Designing a nanobody against an actinomycete acylphosphatase

How does a binder grip a surface that is partly greasy and partly charged? The site on this acylphosphatase from Actinomycetes consists mostly of helices, with a short adjoining loop, and it mixes nonpolar side chains with serines, acids and an arginine. A binder has to cover the nonpolar parts while giving partners to any polar groups that it cuts off from water.

Target sequence: MSTVHVHVIVRGRVQGVGFRWFTQSAAESLGVAGTVRNCADGTVKAELEGPEEDVDSVVAMLHRGPGMSRVDGVETMPAAVTGMSGFRVTG

Starting nanobody sequence: QVQLVESGGGLVQAGGSLRLSCAASGFTGEVWRMEWYRQAPGKEREGVAVLNLIGHGTRYADSVKGRFTISRDNAKNTVYLQMNSLKPEDTAVYYCNVIVYFEGRGFTRYWGQGTQVTVSA

Predicted complex (target, then binder):
């Protein structure tokens, strides 16, 4: 089973619209571990770790986002697997 | 209130075909992912096919690649599993499940009750 970890940056009108809770719910529904936070530059950043197929599915869900959001872009960058468990909103 | 109803199971000879259906109803949420799982007696439930409705793509267990196809009705929340070239090893109860997004409440996974597929030698 191939486990991956990706750093994710979400750009657009993505803060104050429930994006972090959306991300947490999506990850939890697929058993993907990680974190999500709002950043001072207006982006939402996430760490996603889990089976590659499930991580890819969460990323696809972030491209849509919750109904009040406007997602202008989703950037992913591979990173080393660290053994994360659970999913948390960190900021 | 949410209901998933599988149908299309039955007894078939090896080499034959079946088409399973799973009709989803009773919700106002948006279906984002549809899956088929199966469970043979005494074994753990295993994933068979995935259809992602947000984004692109299908995936299949290696044991069914090239033989099974997951699809949906564009107008309805109905998912299908076309099963060709069936083998006795495909004998199992087949379950559909869906991941539904409810705006403001998040994602919820729902399971059907299953439909039996029996493949005779």
């Amino acid at each position: 089973m191939s486990t991956v970890h990706v750093h994710v940056i979400v750009r657009g009108r993505v803060q104050g619209v429930g994006f972090r809770w959306f991300t947490q719910s999506a990850a939890e529904s697929l058993g993907v571990a990680g974190t999500v936070r709002n950043c001072a530059d207006g982006t939402v950043k996430a760490e996603l770790e889990g089976p590659e197929e499930d991580v890819d599915s969460v990323v696809a869900m972030l491209h849509r986002g919750p109904g009040m959001s406007r997602v202008d872009g989703v950037e992913t960058m591979p990173a080393a697997v660290t053994g994360m468990s659970g999913f948390r909103v960190t900021g | 209130q949410v209901q998933l109803v599988e149908s299309g199971g039955g007894l078939v000879q090896a080499g034959g075909s079946l088409r399973l259906s799973c009709a989803a109803s009773g919700f106002t949420g948006e279906v984002w992912r549809m899956e088929w799982y199966r469970q043979a007696p005494g074994k753990e439930r295993e994933g068979v096919a995935v259809l992602n409705l947000i984004g692109h793509g299908t995936r299949y267990a290696d044991s069914v690649k090239g033989r099974f196809t997951i699809s949906r009705d564009n107008a309805k929340n109905t998912v299908y599993l076309q099963m060709n070239s069936l083998k006795p090893e495909d004998t199992a109860v087949y379950y559909c499940n869906v991941i539904v997004y409810f705006e403001g409440r998040g994602f919820t996974r729902y399971w059907g009750q299953g439909t039996q597929v029996t493949v005779s030698a």

Residues are numbered sequentially along each chain, without an antibody numbering scheme. All structures and binding outcomes here are computed predictions, with nothing measured. Each variant is made from the baseline, the best design up to that point, and compared with it. Edits always refer to the nanobody, whose binding loops are CDR1, CDR2 and CDR3.

The nanobody's Y101, in CDR3, rests against the target's F22. For predicted binding, is Y101S an improvement or a regression?

Result: A large regression. The model finds no reliable way to seat this variant on the target. Serine keeps a hydroxyl but gives up the ring, which suggests that aromatic packing on F22 helps anchor the loop. The starting design remains the baseline.

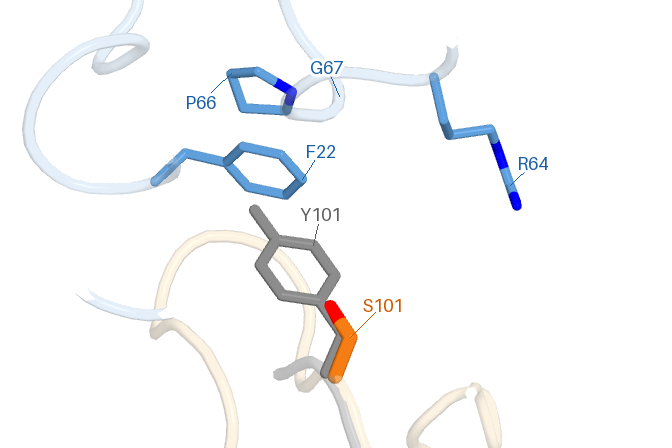
Y101S beside the target's F22, R64, P66 and G67, with the old side chain in gray, the new one in orange and target residues in blue. In every panel, a dashed line is a polar contact in that particular model; a bond that most other predictions lack is treated as absent in the text.

V50, in CDR2, only grazes the target's E53. Is the V50P variant predicted to hold onto the target as well as the baseline does?

Result: Yes, about as well. Proline sits more closely against E53, and elsewhere the nanobody's Y101 and E103 reach the target's R64, by packing and a salt bridge respectively. These additions bring no clear gain, so the edit is left behind.

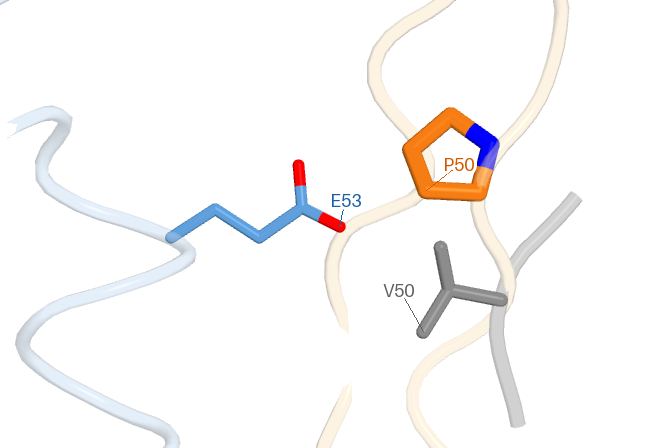
V50P next to the target's E53.

E30, in CDR1, forms a salt bridge with the target's R64. Suppose E30K were present. Would the model expect a poorer binder?

Result: Yes, a poorer one. Lysine puts a positive charge close to the positive R64. Trading an attraction for a repulsion is the likely cost, and E30 stays.

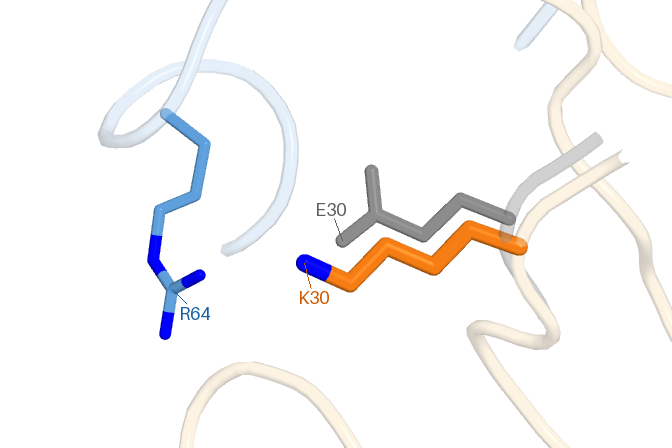
E30K next to the target's R64.

I99, in CDR3, packs against the target's L30. What is your verdict on I99L: a help, a hindrance or neither for predicted binding?

Result: A help. Leucine lies against the target's S29 instead. The nanobody's R59 also gains a salt bridge with the target's D54, while its N52 loses a hydrogen bond to the target's S57. Leucine is as nonpolar as isoleucine but branches farther from the backbone, which may let the surfaces settle together more comfortably. I99L joins the baseline.

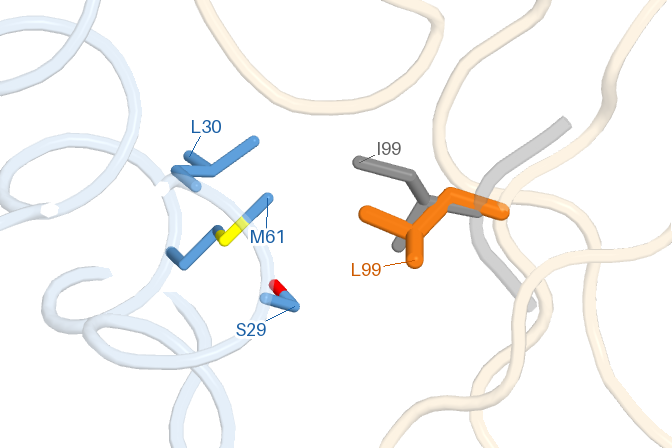
I99L among the target's S29, L30 and M61.

F107, in CDR3, spreads across the target's F22, S25, A26, S29 and M61, and its backbone makes a hydrogen bond to S25. State whether F107M is favourable or unfavourable for predicted binding.

Result: Unfavourable. Methionine keeps the backbone bond and the packing on F22, S25 and A26, but loses S29 and M61. The nanobody's I54 picks up contacts with the target's A60, M61 and R64, without making up the difference. A slim, flexible chain probably fills this patch less well than a flat ring, so F107 is retained.

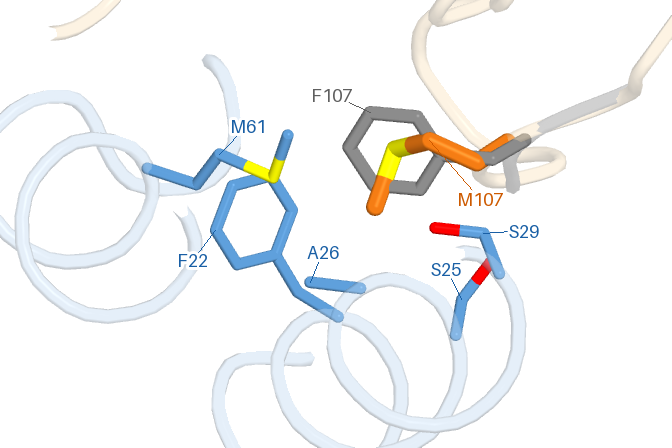
F107M among the target's F22, S25, A26, S29 and M61.

R105, in CDR3, has no lasting contact with the target. In the model, does R105E improve on the baseline or fall behind it?

Result: Neither; it performs on par. Glutamate finds no steady partner either. The side chain probably faces solvent, where even a reversal of charge matters little. The edit is not adopted.

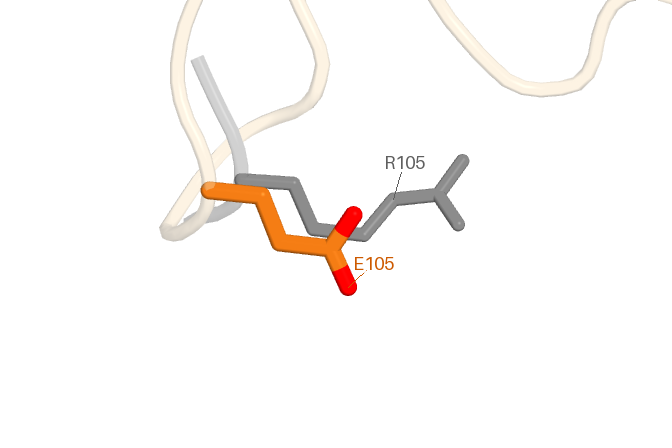
R105E, with no target residue near enough to be drawn.

E103, in CDR3, makes a hydrogen bond to the backbone of G67 in the target's loop. Is the E103Q variant expected to hold on as well as before?

Result: No, it is predicted to hold on less well. Glutamine still bonds to G67, so the contacts alone do not explain the drop. A charged carboxylate may be the stronger hydrogen bond acceptor, or it may benefit from the target's positive R64 in this region. E103 stays.

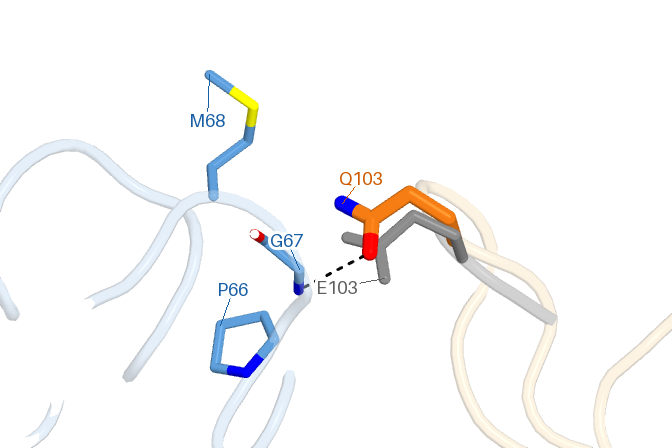
E103Q beside the target's P66, G67 and M68.

The ring of F107 covers the target's patch from F22 to S29, along with M61. Suppose F107Y were present. Would predicted binding be poorer?

Result: Yes, much poorer. The variant has no dependable modelled position on the target, although it adds only a hydroxyl. That group may lack room, or may be buried without a partner. Together with the methionine result, this points to a close fit for phenylalanine, which is kept.

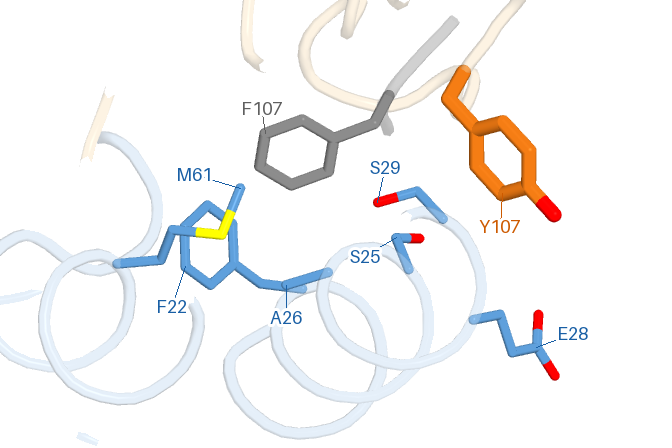
F107Y among the target's F22, S25, A26, E28, S29 and M61.

R109, in CDR3, donates a hydrogen bond to the backbone of the target's S29. Would you call R109F a help, a hindrance or neither for computed binding?

Result: A major hindrance. Phenylalanine packs against the target's L30 but cannot make the hydrogen bond. The nanobody also loses the salt bridge from R59 to the target's D54 and the packing of L99 on S29. Arginine seems to secure this part of the interface in a way that nonpolar contact cannot, and it remains in place.

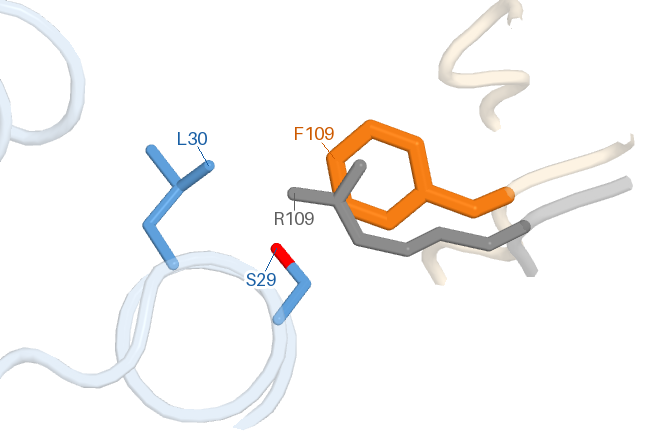
R109F beside the target's S29 and L30.

Y101 lays its ring against the target's F22. State whether the model finds Y101V favourable or unfavourable for binding.

Result: Strongly unfavourable. As with serine, no trustworthy bound arrangement emerges. Valine is nonpolar but short, so greasiness alone appears insufficient, and the reach and broad face of the ring probably matter. The baseline keeps Y101.

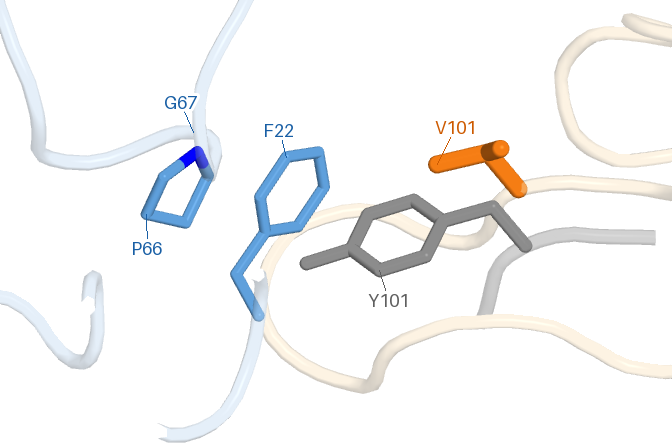
Y101V near the target's F22, P66 and G67.

L99 sits against the target's S29. Is L99Q a predicted improvement or regression in binding?

Result: A large regression. Glutamine still packs on S29 and adds hydrogen bonds to its side chain and backbone. Elsewhere, the nanobody's N52 regains its bond to the target's S57, and its I54 meets the target's A60. The contacts look richer and do not account for the loss. Perhaps taking an amide out of water near the target's nonpolar L30 and M61 costs more than the new bonds repay. L99 is retained.

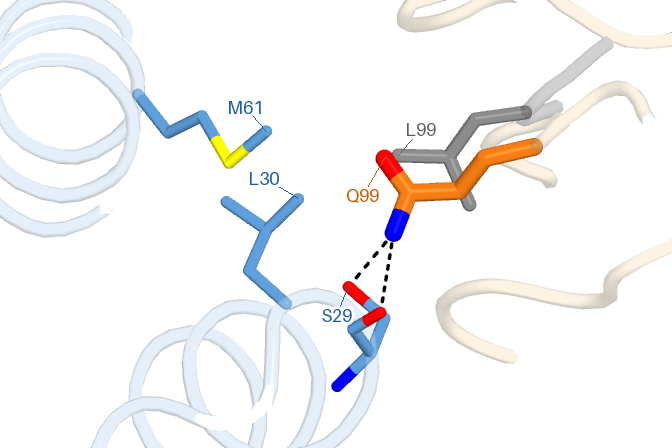
L99Q among the target's S29, L30 and M61.

The nanobody's E30 pairs its charge with the target's R64. Does the modelled E30Q variant grip the target as well as the baseline?

Result: No, it grips less well. Glutamine makes a hydrogen bond to R64, and the nanobody's I54 now packs on that arginine too. Since both a neutral and a positive replacement fall short, the negative charge itself is probably what counts. E30 stays.

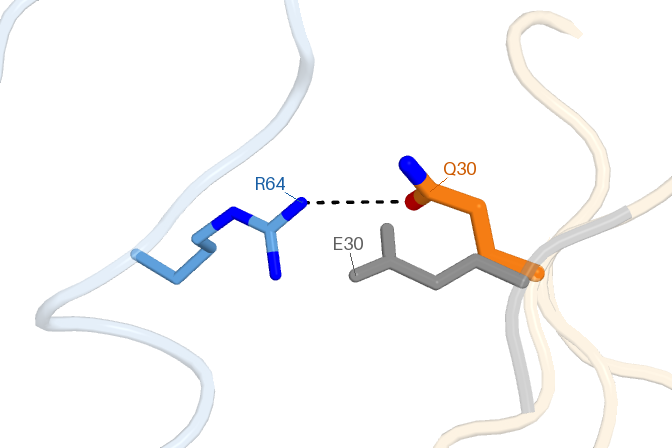
E30Q next to the target's R64.

E103 reaches the backbone of the target's G67 through a hydrogen bond. With E103W present, would the nanobody be predicted to bind more poorly?

Result: Yes, far more poorly. Tryptophan gives up the G67 bond and lies against the target's M68, while the nanobody's I54 gains contact with the target's R64. Backbone groups in this loop seem better served by a charged acceptor than by a bulky ring. The edit is dropped.

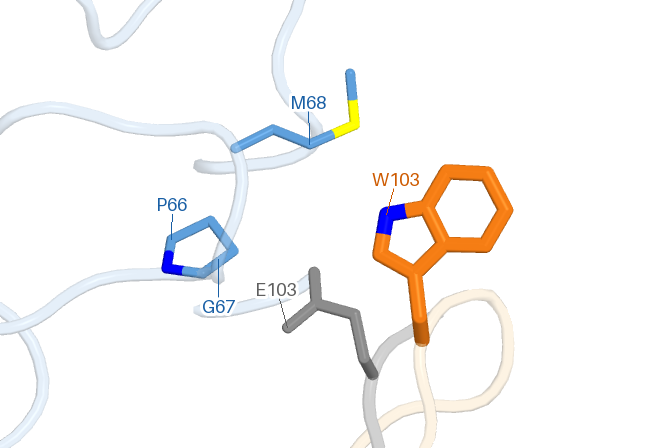
E103W beside the target's P66, G67 and M68.

The side chain of L99 contacts the target's S29. What is your verdict on L99P for predicted binding: help, hindrance or neither?

Result: A severe hindrance. The model cannot place this variant on the target with confidence. Proline shortens the side chain, removes the backbone NH and restricts backbone angles, so it may distort the base of CDR3 as well as losing the packing. Leucine is kept.

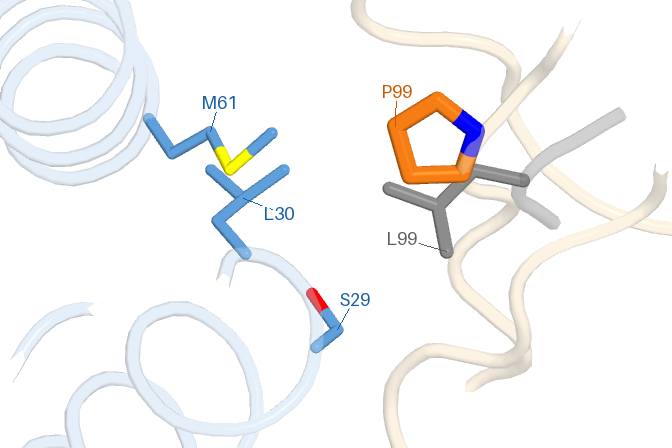
L99P near the target's S29, L30 and M61.

F102, in CDR3, makes no consistent contact with the target. State whether F102D is expected to be favourable or unfavourable for binding.

Result: Favourable. Aspartate makes no consistent contact either, so direct interactions do not explain the gain. Replacing an unused nonpolar ring with a small polar group may favour a loop shape that presents its neighbours Y101 and E103 well. Extra negative charge is unlikely to be a general remedy, given that R105E changes little. The baseline now carries I99L + F102D.

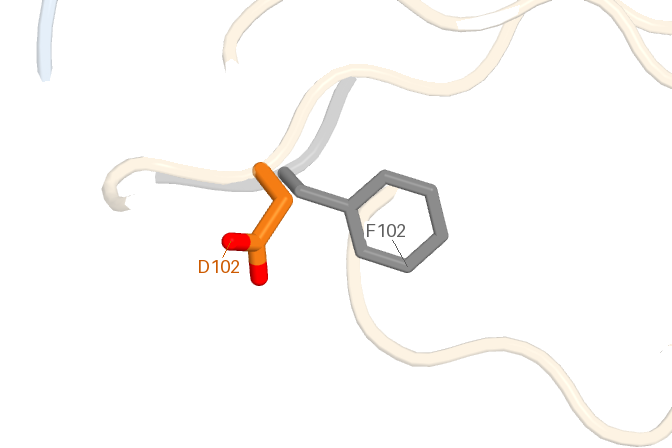
F102D, with no target residue near enough to be drawn.

R105 has no steady partner on the target. In terms of computed binding, is R105L an improvement or a regression?

Result: Neither; it is about level with the baseline. Leucine just brushes the target's W21, apparently too lightly to matter. With positive, negative and nonpolar residues faring alike, this position looks tolerant. R105 is left as it is.

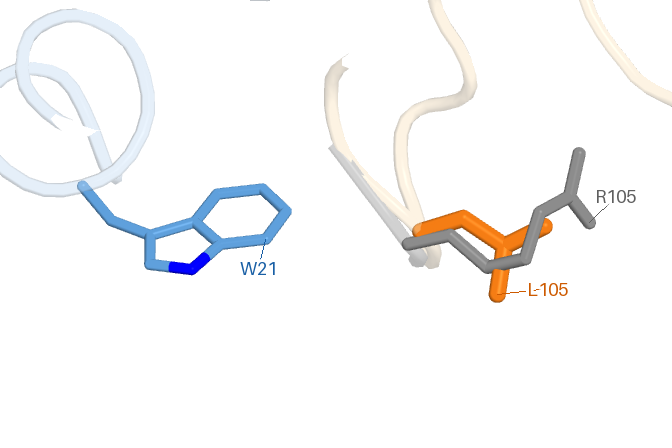
R105L near the target's W21.

E103, now next to D102, keeps its hydrogen bond to the backbone of the target's G67. Is the E103Y variant predicted to hold on as well as before?

Result: No, less well. Tyrosine finds no stable contact, and the nanobody's R33 loses its salt bridge with the target's D54. Like glutamine and tryptophan, tyrosine lacks the carboxylate, which supports the inference that this spot prefers an acid. E103 is retained.

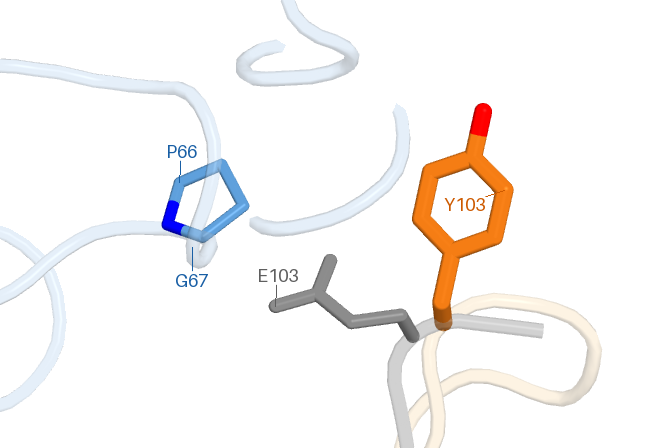
E103Y beside the target's P66 and G67.

In the I99L + F102D baseline, the nanobody's E30 still forms its salt bridge with the target's R64. Suppose E30K were made on this background. Would the model expect a poorer binder?

Result: Yes, a much poorer one. Lysine again brings a like charge close to R64, and the predicted penalty is larger than in the starting design. Repulsion is again the likely cause, though the contacts do not show why it costs more here. The edit is discarded.

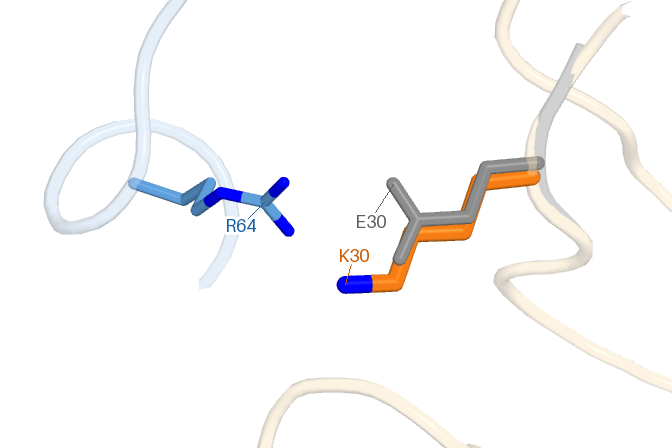
E30K beside the target's R64.

The best design overall is I99L + F102D. It is predicted to bind far better than the starting nanobody, although confidence in its modelled interface is only moderate. Neither edited residue has a steady target contact in this final model, so their benefit may be largely indirect.

Final nanobody sequence: QVQLVESGGGLVQAGGSLRLSCAASGFTGEVWRMEWYRQAPGKEREGVAVLNLIGHGTRYADSVKGRFTISRDNAKNTVYLQMNSLKPEDTAVYYCNVLVYDEGRGFTRYWGQGTQVTVSA

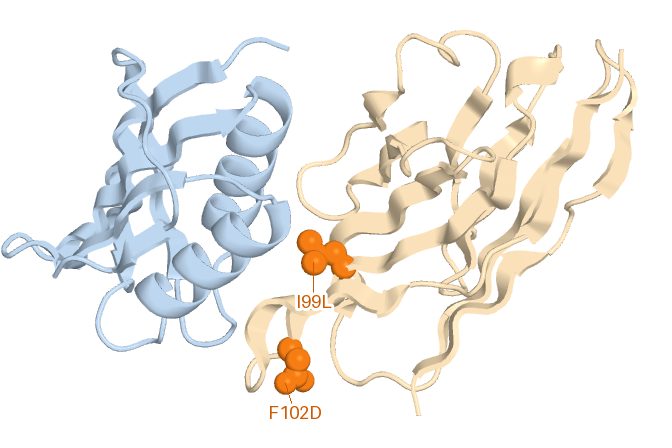
The whole final complex, with the target in pale blue, the nanobody in pale orange and the side chains changed by I99L + F102D as orange spheres.

What does this target want from a binder? The predictions favour aromatic cover for its nonpolar patch, with the nanobody's Y101 on the target's F22 and its F107 across the target's F22, S25, A26, S29 and M61. Around that core, they favour acids at nanobody positions 30 and 103, facing the target's R64 and G67 backbone respectively, and arginine at 109 for the S29 backbone. Within CDR3, leucine does best of the residues tried at 99, aspartate beats phenylalanine at 102, and 105 is permissive.

Other nanobody residues contribute to the final modelled interface but are untested by edits. W32 packs on the target's F22, M61 and R64, and R33 engages its L30, D54 and S57. The nanobody's I54 and R59 lie against the target's R64 and E53 respectively.

The predictions argue against small residues at nanobody position 101, methionine or tyrosine at 107, glutamine or proline at 99, and removal of the charge at 30 or 103. They also disfavour trading the backbone hydrogen bonds made by E103 and R109 for aromatic packing. Added contacts alone are a poor guide here, since several variants gain them and are still predicted to bind less well.